# Fitting a minibinder to a bacterial cupin

An exposed phenylalanine on a strand marks this site on the target, a bacterial cupin. Around it lie glutamates, arginines and proline-containing loops.

Target sequence: MVRFIEQPMVIEAAGNTPKFIEEFIGRVNSETKEVSIARMRSPGGWLEPGQTPEFDEYSVVLKGMLQVKTKKQIFQVHAGQAIIISAGEWVQYSTPSDEGAEYFAICIPAFSRGMVHRDK

Starting binder, 86 residues: GKLSKGEKKRIDKLAMRIALRVLQVLLKFGVQPSLKQLLKIWKFAKERFYKATKEDFRKLVKKLFPNASESLIDEAWKEFEKVRNQ

Here is the predicted structure of the unmutated complex.
Amino acid sequence: MVRFIEQPMVIEAAGNTPKFIEEFIGRVNSETKEVSIARMRSPGGWLEPGQTPEFDEYSVVLKGMLQVKTKKQIFQVHAGQAIIISAGEWVQYSTPSDEGAEYFAICIPAFSRGMVHRDK
Amino acid sequence: GKLSKGEKKRIDKLAMRIALRVLQVLLKFGVQPSLKQLLKIWKFAKERFYKATKEDFRKLVKKLFPNASESLIDEAWKEFEKVRNQ
Repeated sequence: MVRFIEQPMVIEAAGNTPKFIEEFIGRVNSETKEVSIARMRSPGGWLEPGQTPEFDEYSVVLKGMLQVKTKKQIFQVHAGQAIIISAGEWVQYSTPSDEGAEYFAICIPAFSRGMVHRDK
Repeated sequence: GKLSKGEKKRIDKLAMRIALRVLQVLLKFGVQPSLKQLLKIWKFAKERFYKATKEDFRKLVKKLFPNASESLIDEAWKEFEKVRNQ
């Protein structure tokens, strides 16, 4: 079966500053549970609470730099790079550089708020 | 008087929702805004939350997207008003 997605669905984000999330595929836009695919655009200085998701998350950075803090290390994922965060890992995402970042986030299974487990 | 801290938080949340709803309309009409353009819409909604008129909004949209149709502007303004009245 072929399904054409004409436009993404915009999703509200967590964090301290505006962030624009466009879900192309996932629970909201396509009723897909197996995977979600979204474009993220974050201005400089964006930070969200830490989280311990029940999904694997694959981030592919297209512009700028996504900072990814884990329990052991902080990664700076630049344009042309990617990072995999497995389910059950604590992670905190931010875009501290003035340029911000544009990246795709792929979640398996598909993103849902109930699976995120953000810190208080 | 000045807005309370609680009202500022409410406006921040609703202004972001306005920006997201306007983005959804832009995408429907085949317009792909940059992050800078989106942030300008967000700041407009935040700073002019109670005071913005449709004409103020039309001017902003035409400045950011000179080829925007009146249909696009009408639909996006409708979303602005919907959220403002929440």

The binder meets target Phe20 with two helices, and helix 1 also runs along the target loop from Gln7 to Glu12. Every structure and outcome here comes from computation, with no affinity measured. Each mutant is compared with the parent, meaning the best design so far.

## 1. M16W and L35W

Placing tryptophans at position 16 in helix 1 and position 35 in helix 2 ranks far lower. The parent's Met16 lies against target Pro18, Lys19 and Phe20, and its Leu35 against Phe20. The mutant has no reliable placement. Crowding is plausible, but neither edit can be blamed alone.

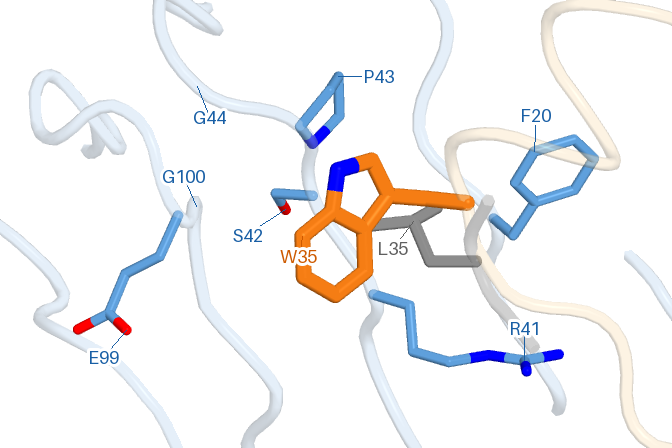
L35W near target Phe20, Arg41 and Pro43, with the old side chain gray, the new one orange and target residues blue. Each close-up shows one of several predicted models, with close polar atoms joined by dashes; the description keeps to bonds found in a majority of the models.

## 2. L20I and L38F

L20I in helix 1 with L38F in helix 2 is predicted to be highly damaging. Both leucines touch target Phe20, and binder Leu20 also meets target Val10 and Glu12. The replacements remain hydrophobic, so shape may be the problem, though the complex is too uncertain to tell.

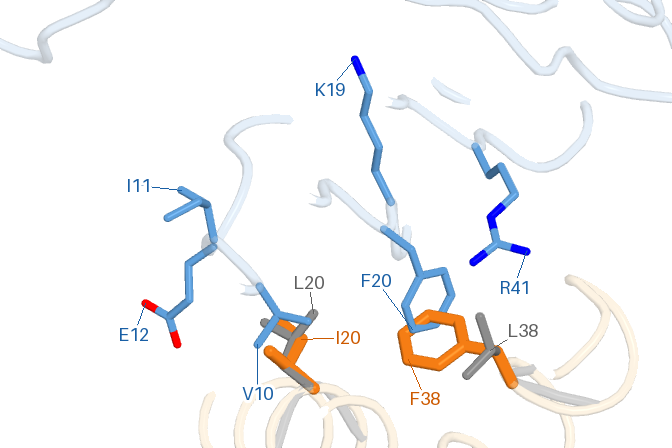
L20I and L38F laid onto the parent's pose, beside target Val10, Glu12 and Phe20.

## 3. W42E

With W42E in helix 2, the modelled interaction gets weaker. Binder Trp42 rests on target Pro18, and the mutant finds no dependable pose. Aromatic faces pair well with proline rings, a contact that glutamate probably cannot replace.

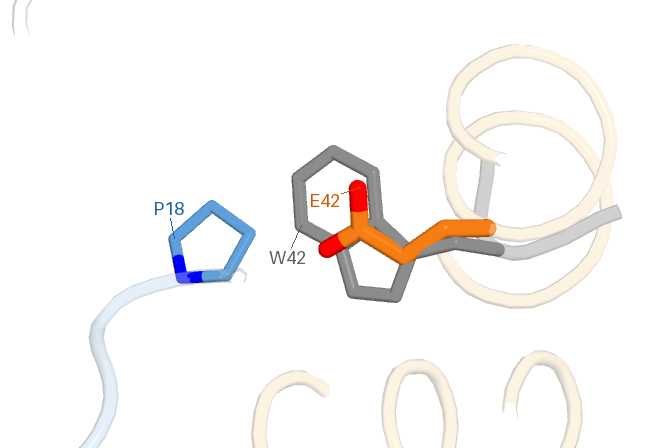
W42E beside target Pro18.

## 4. L39W

The helix 2 edit L39W is far inferior by the score. Binder Leu39 also contacts target Pro18. The tryptophan's contacts cannot be read with confidence, but its ring may be too bulky for this space.

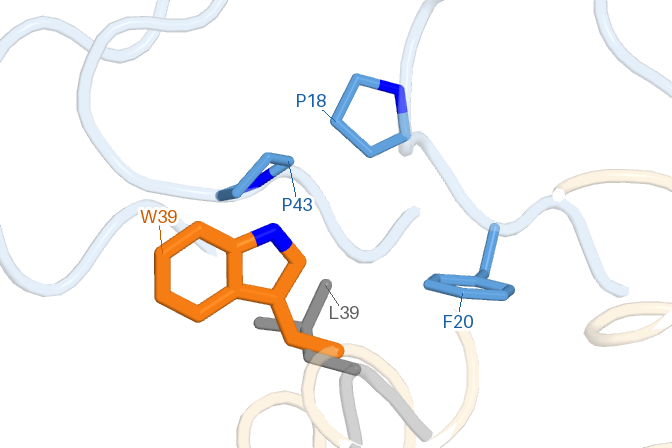
L39W with target Pro18, Phe20 and Pro43.

## 5. L38G

Removing a helix 2 side chain with L38G is predicted to be strongly deleterious. Binder Leu38 sits against target Phe20, and without it no convincing complex emerges. Glycine gives up hydrophobic surface and tends to loosen helices; either could matter.

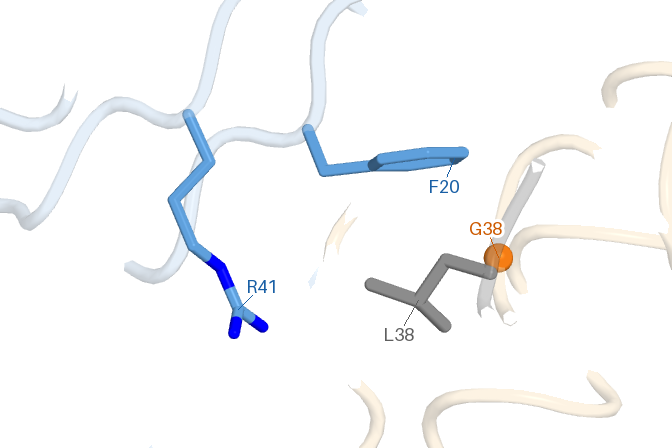
L38G near target Phe20 and Arg41.

## 6. R17Y

R17Y, in helix 1, ranks much lower. The parent's Arg17 forms a salt bridge with target Glu12, while the mutant's position is unresolved. A neutral tyrosine cannot supply that charge pairing, which may explain the drop.

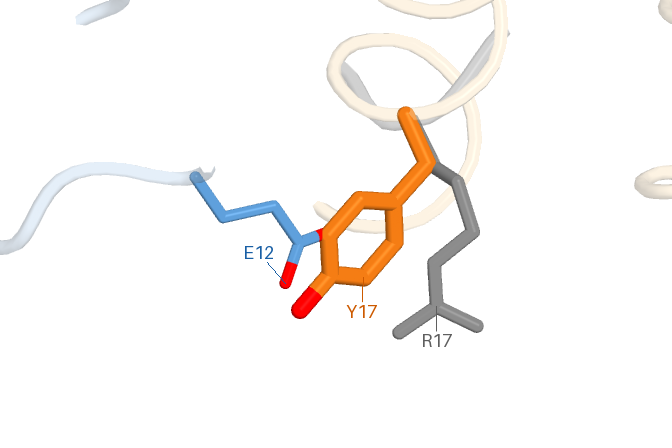
R17Y laid onto the parent's pose, next to target Glu12.

## 7. Q24R

Making Q24R in helix 1 gives an inferior mutant by the score. Binder Gln24 hydrogen-bonds to the backbone of target Pro8 and Val10 and leans on Met9 and Val10. Arginine yields no trustworthy pose, perhaps because it is longer and lacks the amide's ability to both donate and accept hydrogen bonds.

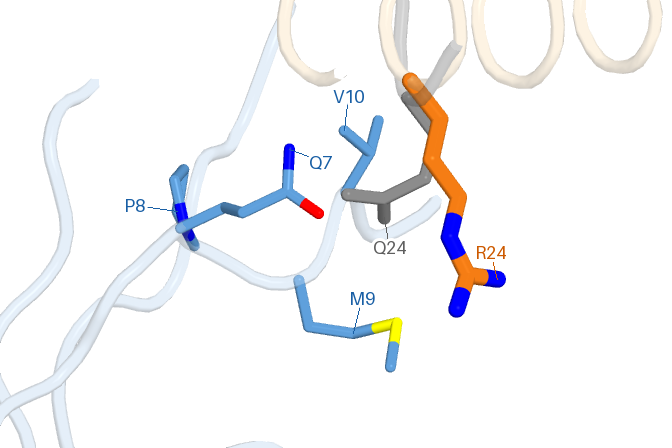
Q24R along target Gln7, Pro8, Met9 and Val10.

## 8. L20I and L23E

Together, the helix 1 edits L20I and L23E are predicted to be neutral, and the parent stays. The binder shifts: its Ile20 meets target Phe20 and Glu22, leaving Val10 and Glu12. Binder position 23 trades packing against target Val10 and Glu22 for a salt bridge with Arg41.

Elsewhere, binder Arg17 loses its salt bridge, and Gln24 exchanges its hydrogen bond to target Pro8 for one to Gln7. Gains and losses appear to cancel.

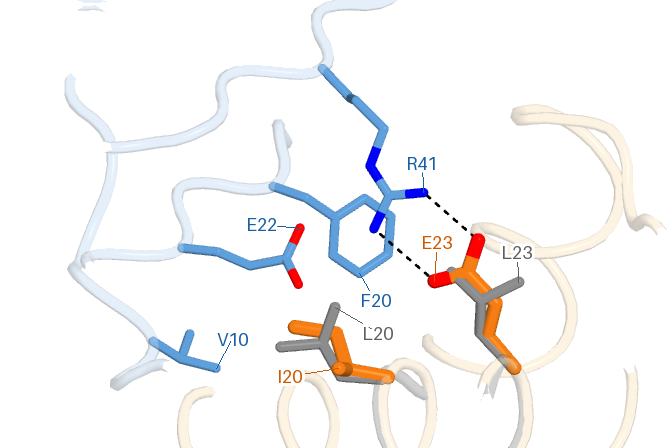
L20I and L23E, with the old binder laid onto the new pose, near target Val10, Phe20, Glu22 and Arg41.

## 9. M16R

With M16R in helix 1, the modelled interaction gets much stronger, and this mutant becomes the parent. Methionine simply lay against target Pro18, Lys19 and Phe20. Arginine hydrogen-bonds to the backbone of target Gly15, Asn16 and Thr17 while resting along Thr17 and Pro18. Its guanidinium group carries several donors, which probably suit the loop's exposed carbonyls.

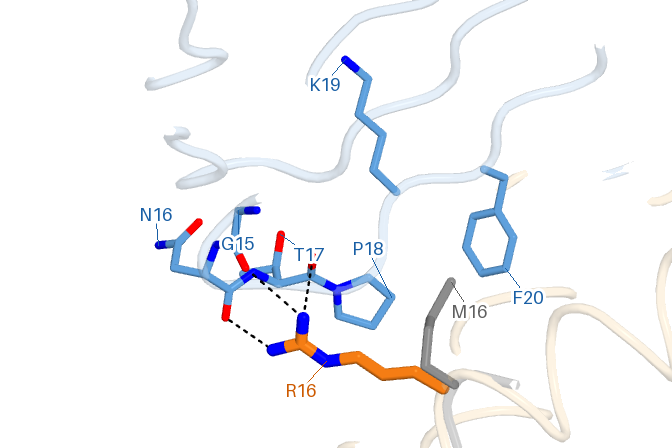
M16R beside the target stretch from Gly15 to Phe20.

## 10. Q24N

Shortening the helix 1 amide with Q24N is predicted to be very damaging. Glutamine's backbone hydrogen bonds to target Pro8 and Val10 disappear, and asparagine only grazes Val10. With the Q24R result, this suggests the site needs an amide at glutamine's reach.

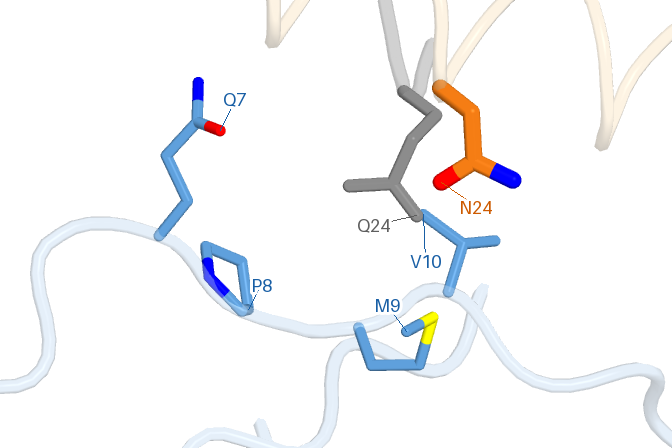
Q24N facing the target loop from Gln7 to Val10.

## 11. Q32M

Q32M, in the loop between helices 1 and 2, ranks far lower. Binder Gln32 only brushes target Arg39, and methionine makes no lasting contact. The contacts do not explain so large a loss.

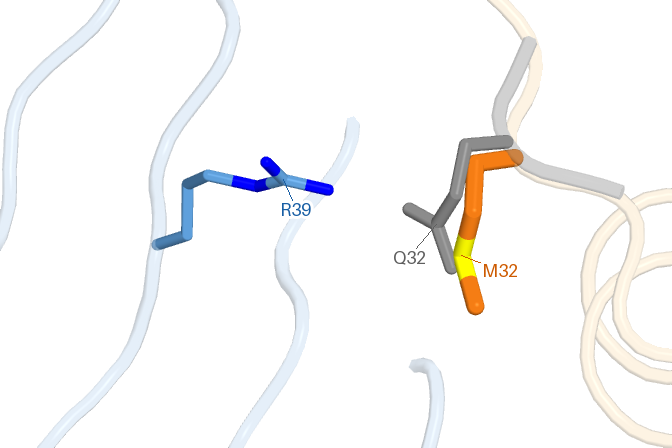
Q32M near target Arg39.

## 12. L23H

The helix 1 edit L23H is superior by the score and is carried forward with M16R. Histidine keeps leucine's contacts with target Val10 and Phe20 and adds packing and a hydrogen bond to Glu22. A polar ring seems well suited to this border between hydrophobic and charged surface.

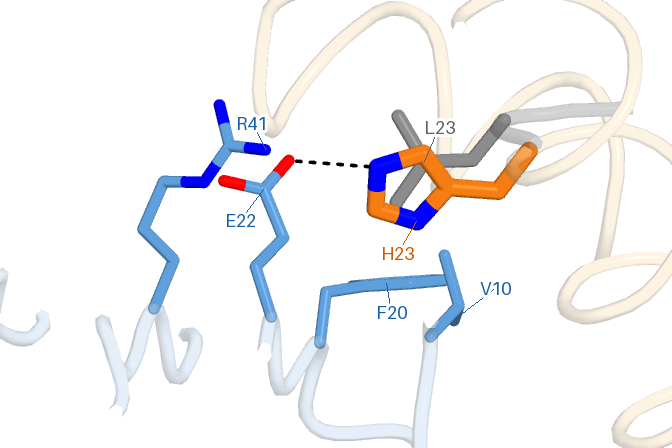
L23H among target Val10, Phe20, Glu22 and Arg41.

## 13. A19E

Introducing A19E in helix 1 is predicted to be deleterious. Both alanine and glutamate touch target Phe20, but in the mutant, binder His23 loses that contact. A carboxylate beside the ring may be costly to desolvate, or may crowd its neighbour.

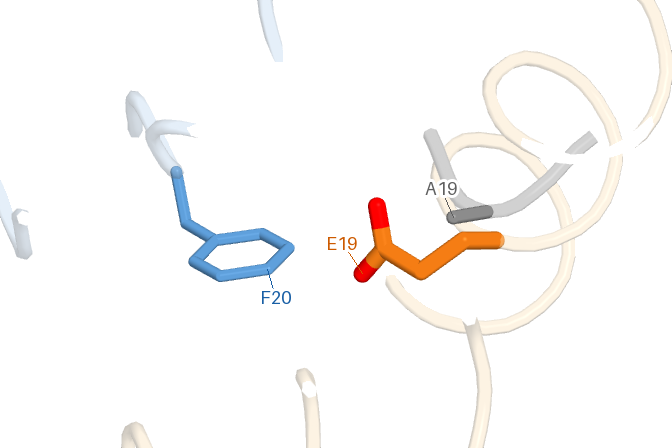
A19E against target Phe20.

## 14. K28E

The charge reversal K28E in helix 1 ranks about level and is not kept. In this parent, Lys28 has a backbone hydrogen bond to target Gln7, whereas glutamate hardly reaches that residue. The bond apparently contributes little.

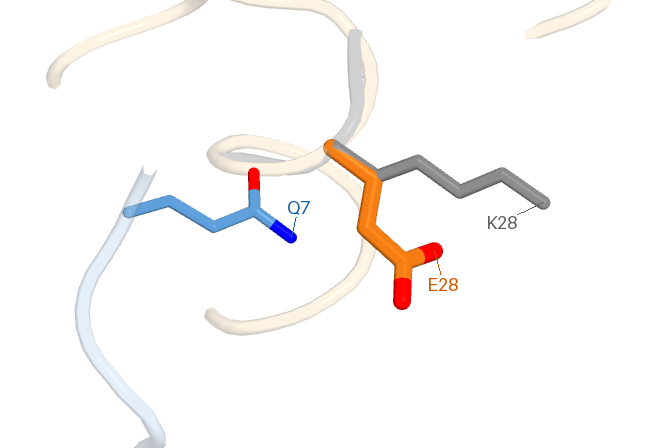
K28E next to target Gln7.

## 15. L38Q

L38Q in helix 2 makes the modelled interaction weaker. Glutamine still contacts target Phe20, as leucine does, so the difference probably lies in chemistry: a polar amide is a poorer partner for a phenyl ring.

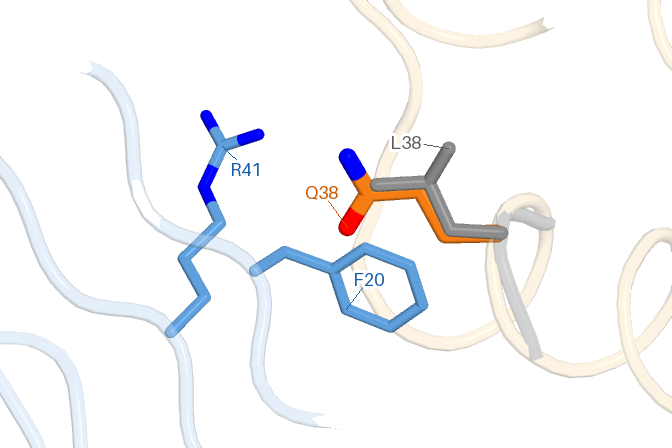
L38Q beside target Phe20 and Arg41.

## 16. L20A and W42Y

Combining L20A in helix 1 with W42Y in helix 2 is predicted to be beneficial, and both edits join the parent. Binder Leu20 covered target Val10, Ile11 and Glu12, while alanine just skims Val10 and Glu12. Tyrosine preserves the aromatic contact with target Pro18.

Binder Arg17 now lies against target Glu12 and regains the salt bridge seen in the starting design. Alanine may make room for it, but neither edit is tested alone.

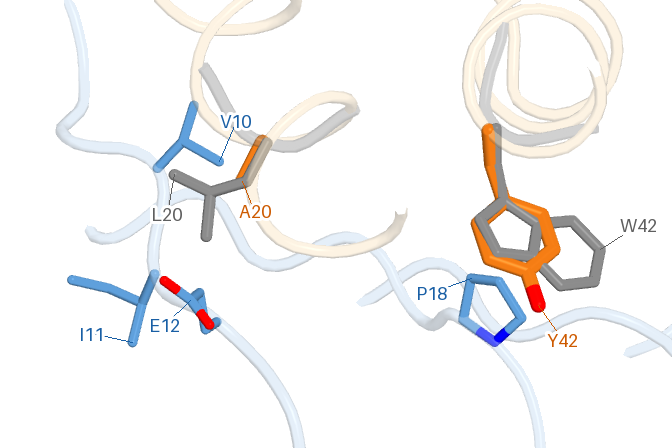
L20A and W42Y with target Val10, Ile11, Glu12 and Pro18.

## 17. L39A

Trimming a helix 2 side chain with L39A is far inferior by the score. The parent's Leu39 spans target Pro18 and Phe20, while alanine scarcely reaches Phe20. Since tryptophan also fares badly here, a medium-sized hydrophobic residue appears to fit best.

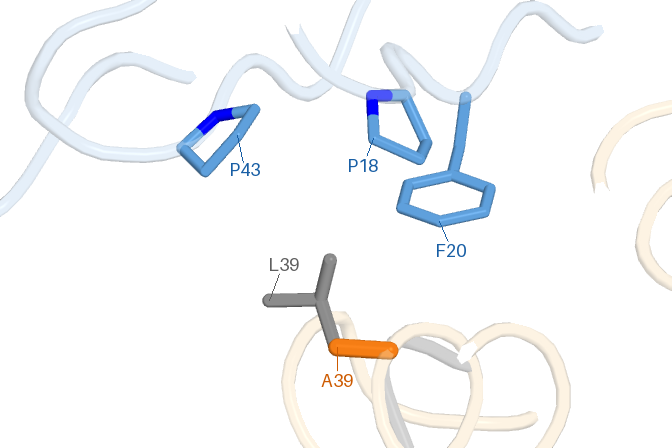
L39A near target Pro18, Phe20 and Pro43.

## The resulting design

The best design is mutant 16, which carries M16R, L20A, L23H and W42Y. It ranks far higher than the start, and its interface is predicted with confidence.

Final sequence: GKLSKGEKKRIDKLARRIAARVHQVLLKFGVQPSLKQLLKIYKFAKERFYKATKEDFRKLVKKLFPNASESLIDEAWKEFEKVRNQ

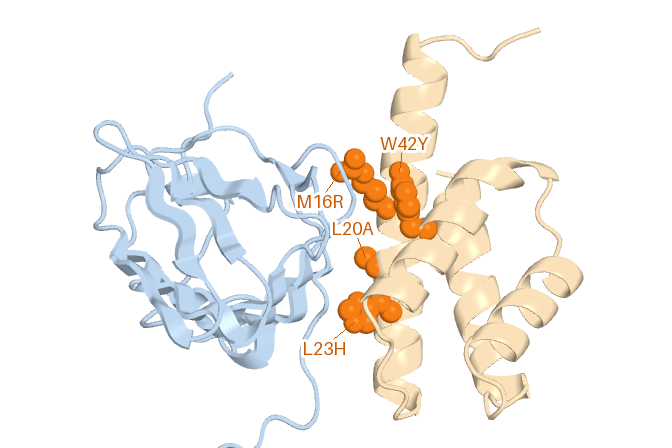
The final complex, with the target pale blue, the binder pale orange and side chains that differ from the start as orange spheres.

## What this target wants

The predictions favor moderately sized hydrophobic side chains around target Phe20, supplied by binder Leu35, Leu38 and Leu39, and an aromatic residue at binder position 42 against target Pro18.

Around that patch, they favor well-placed polar groups. Binder Arg16 and Gln24 hydrogen-bond to target loop backbone, while binder Arg17 pairs with target Glu12 and binder His23 with target Glu22. Binder position 20 can be small, at least alongside Tyr42, and position 28 tolerates a charge reversal.

On the binder, the predictions argue against glutamate at 19 or 42, glycine or glutamine at 38, much larger or smaller residues at 39, tyrosine at 17, and changing the reach of Gln24. Methionine at 32 is also disfavored, for reasons the contacts leave open.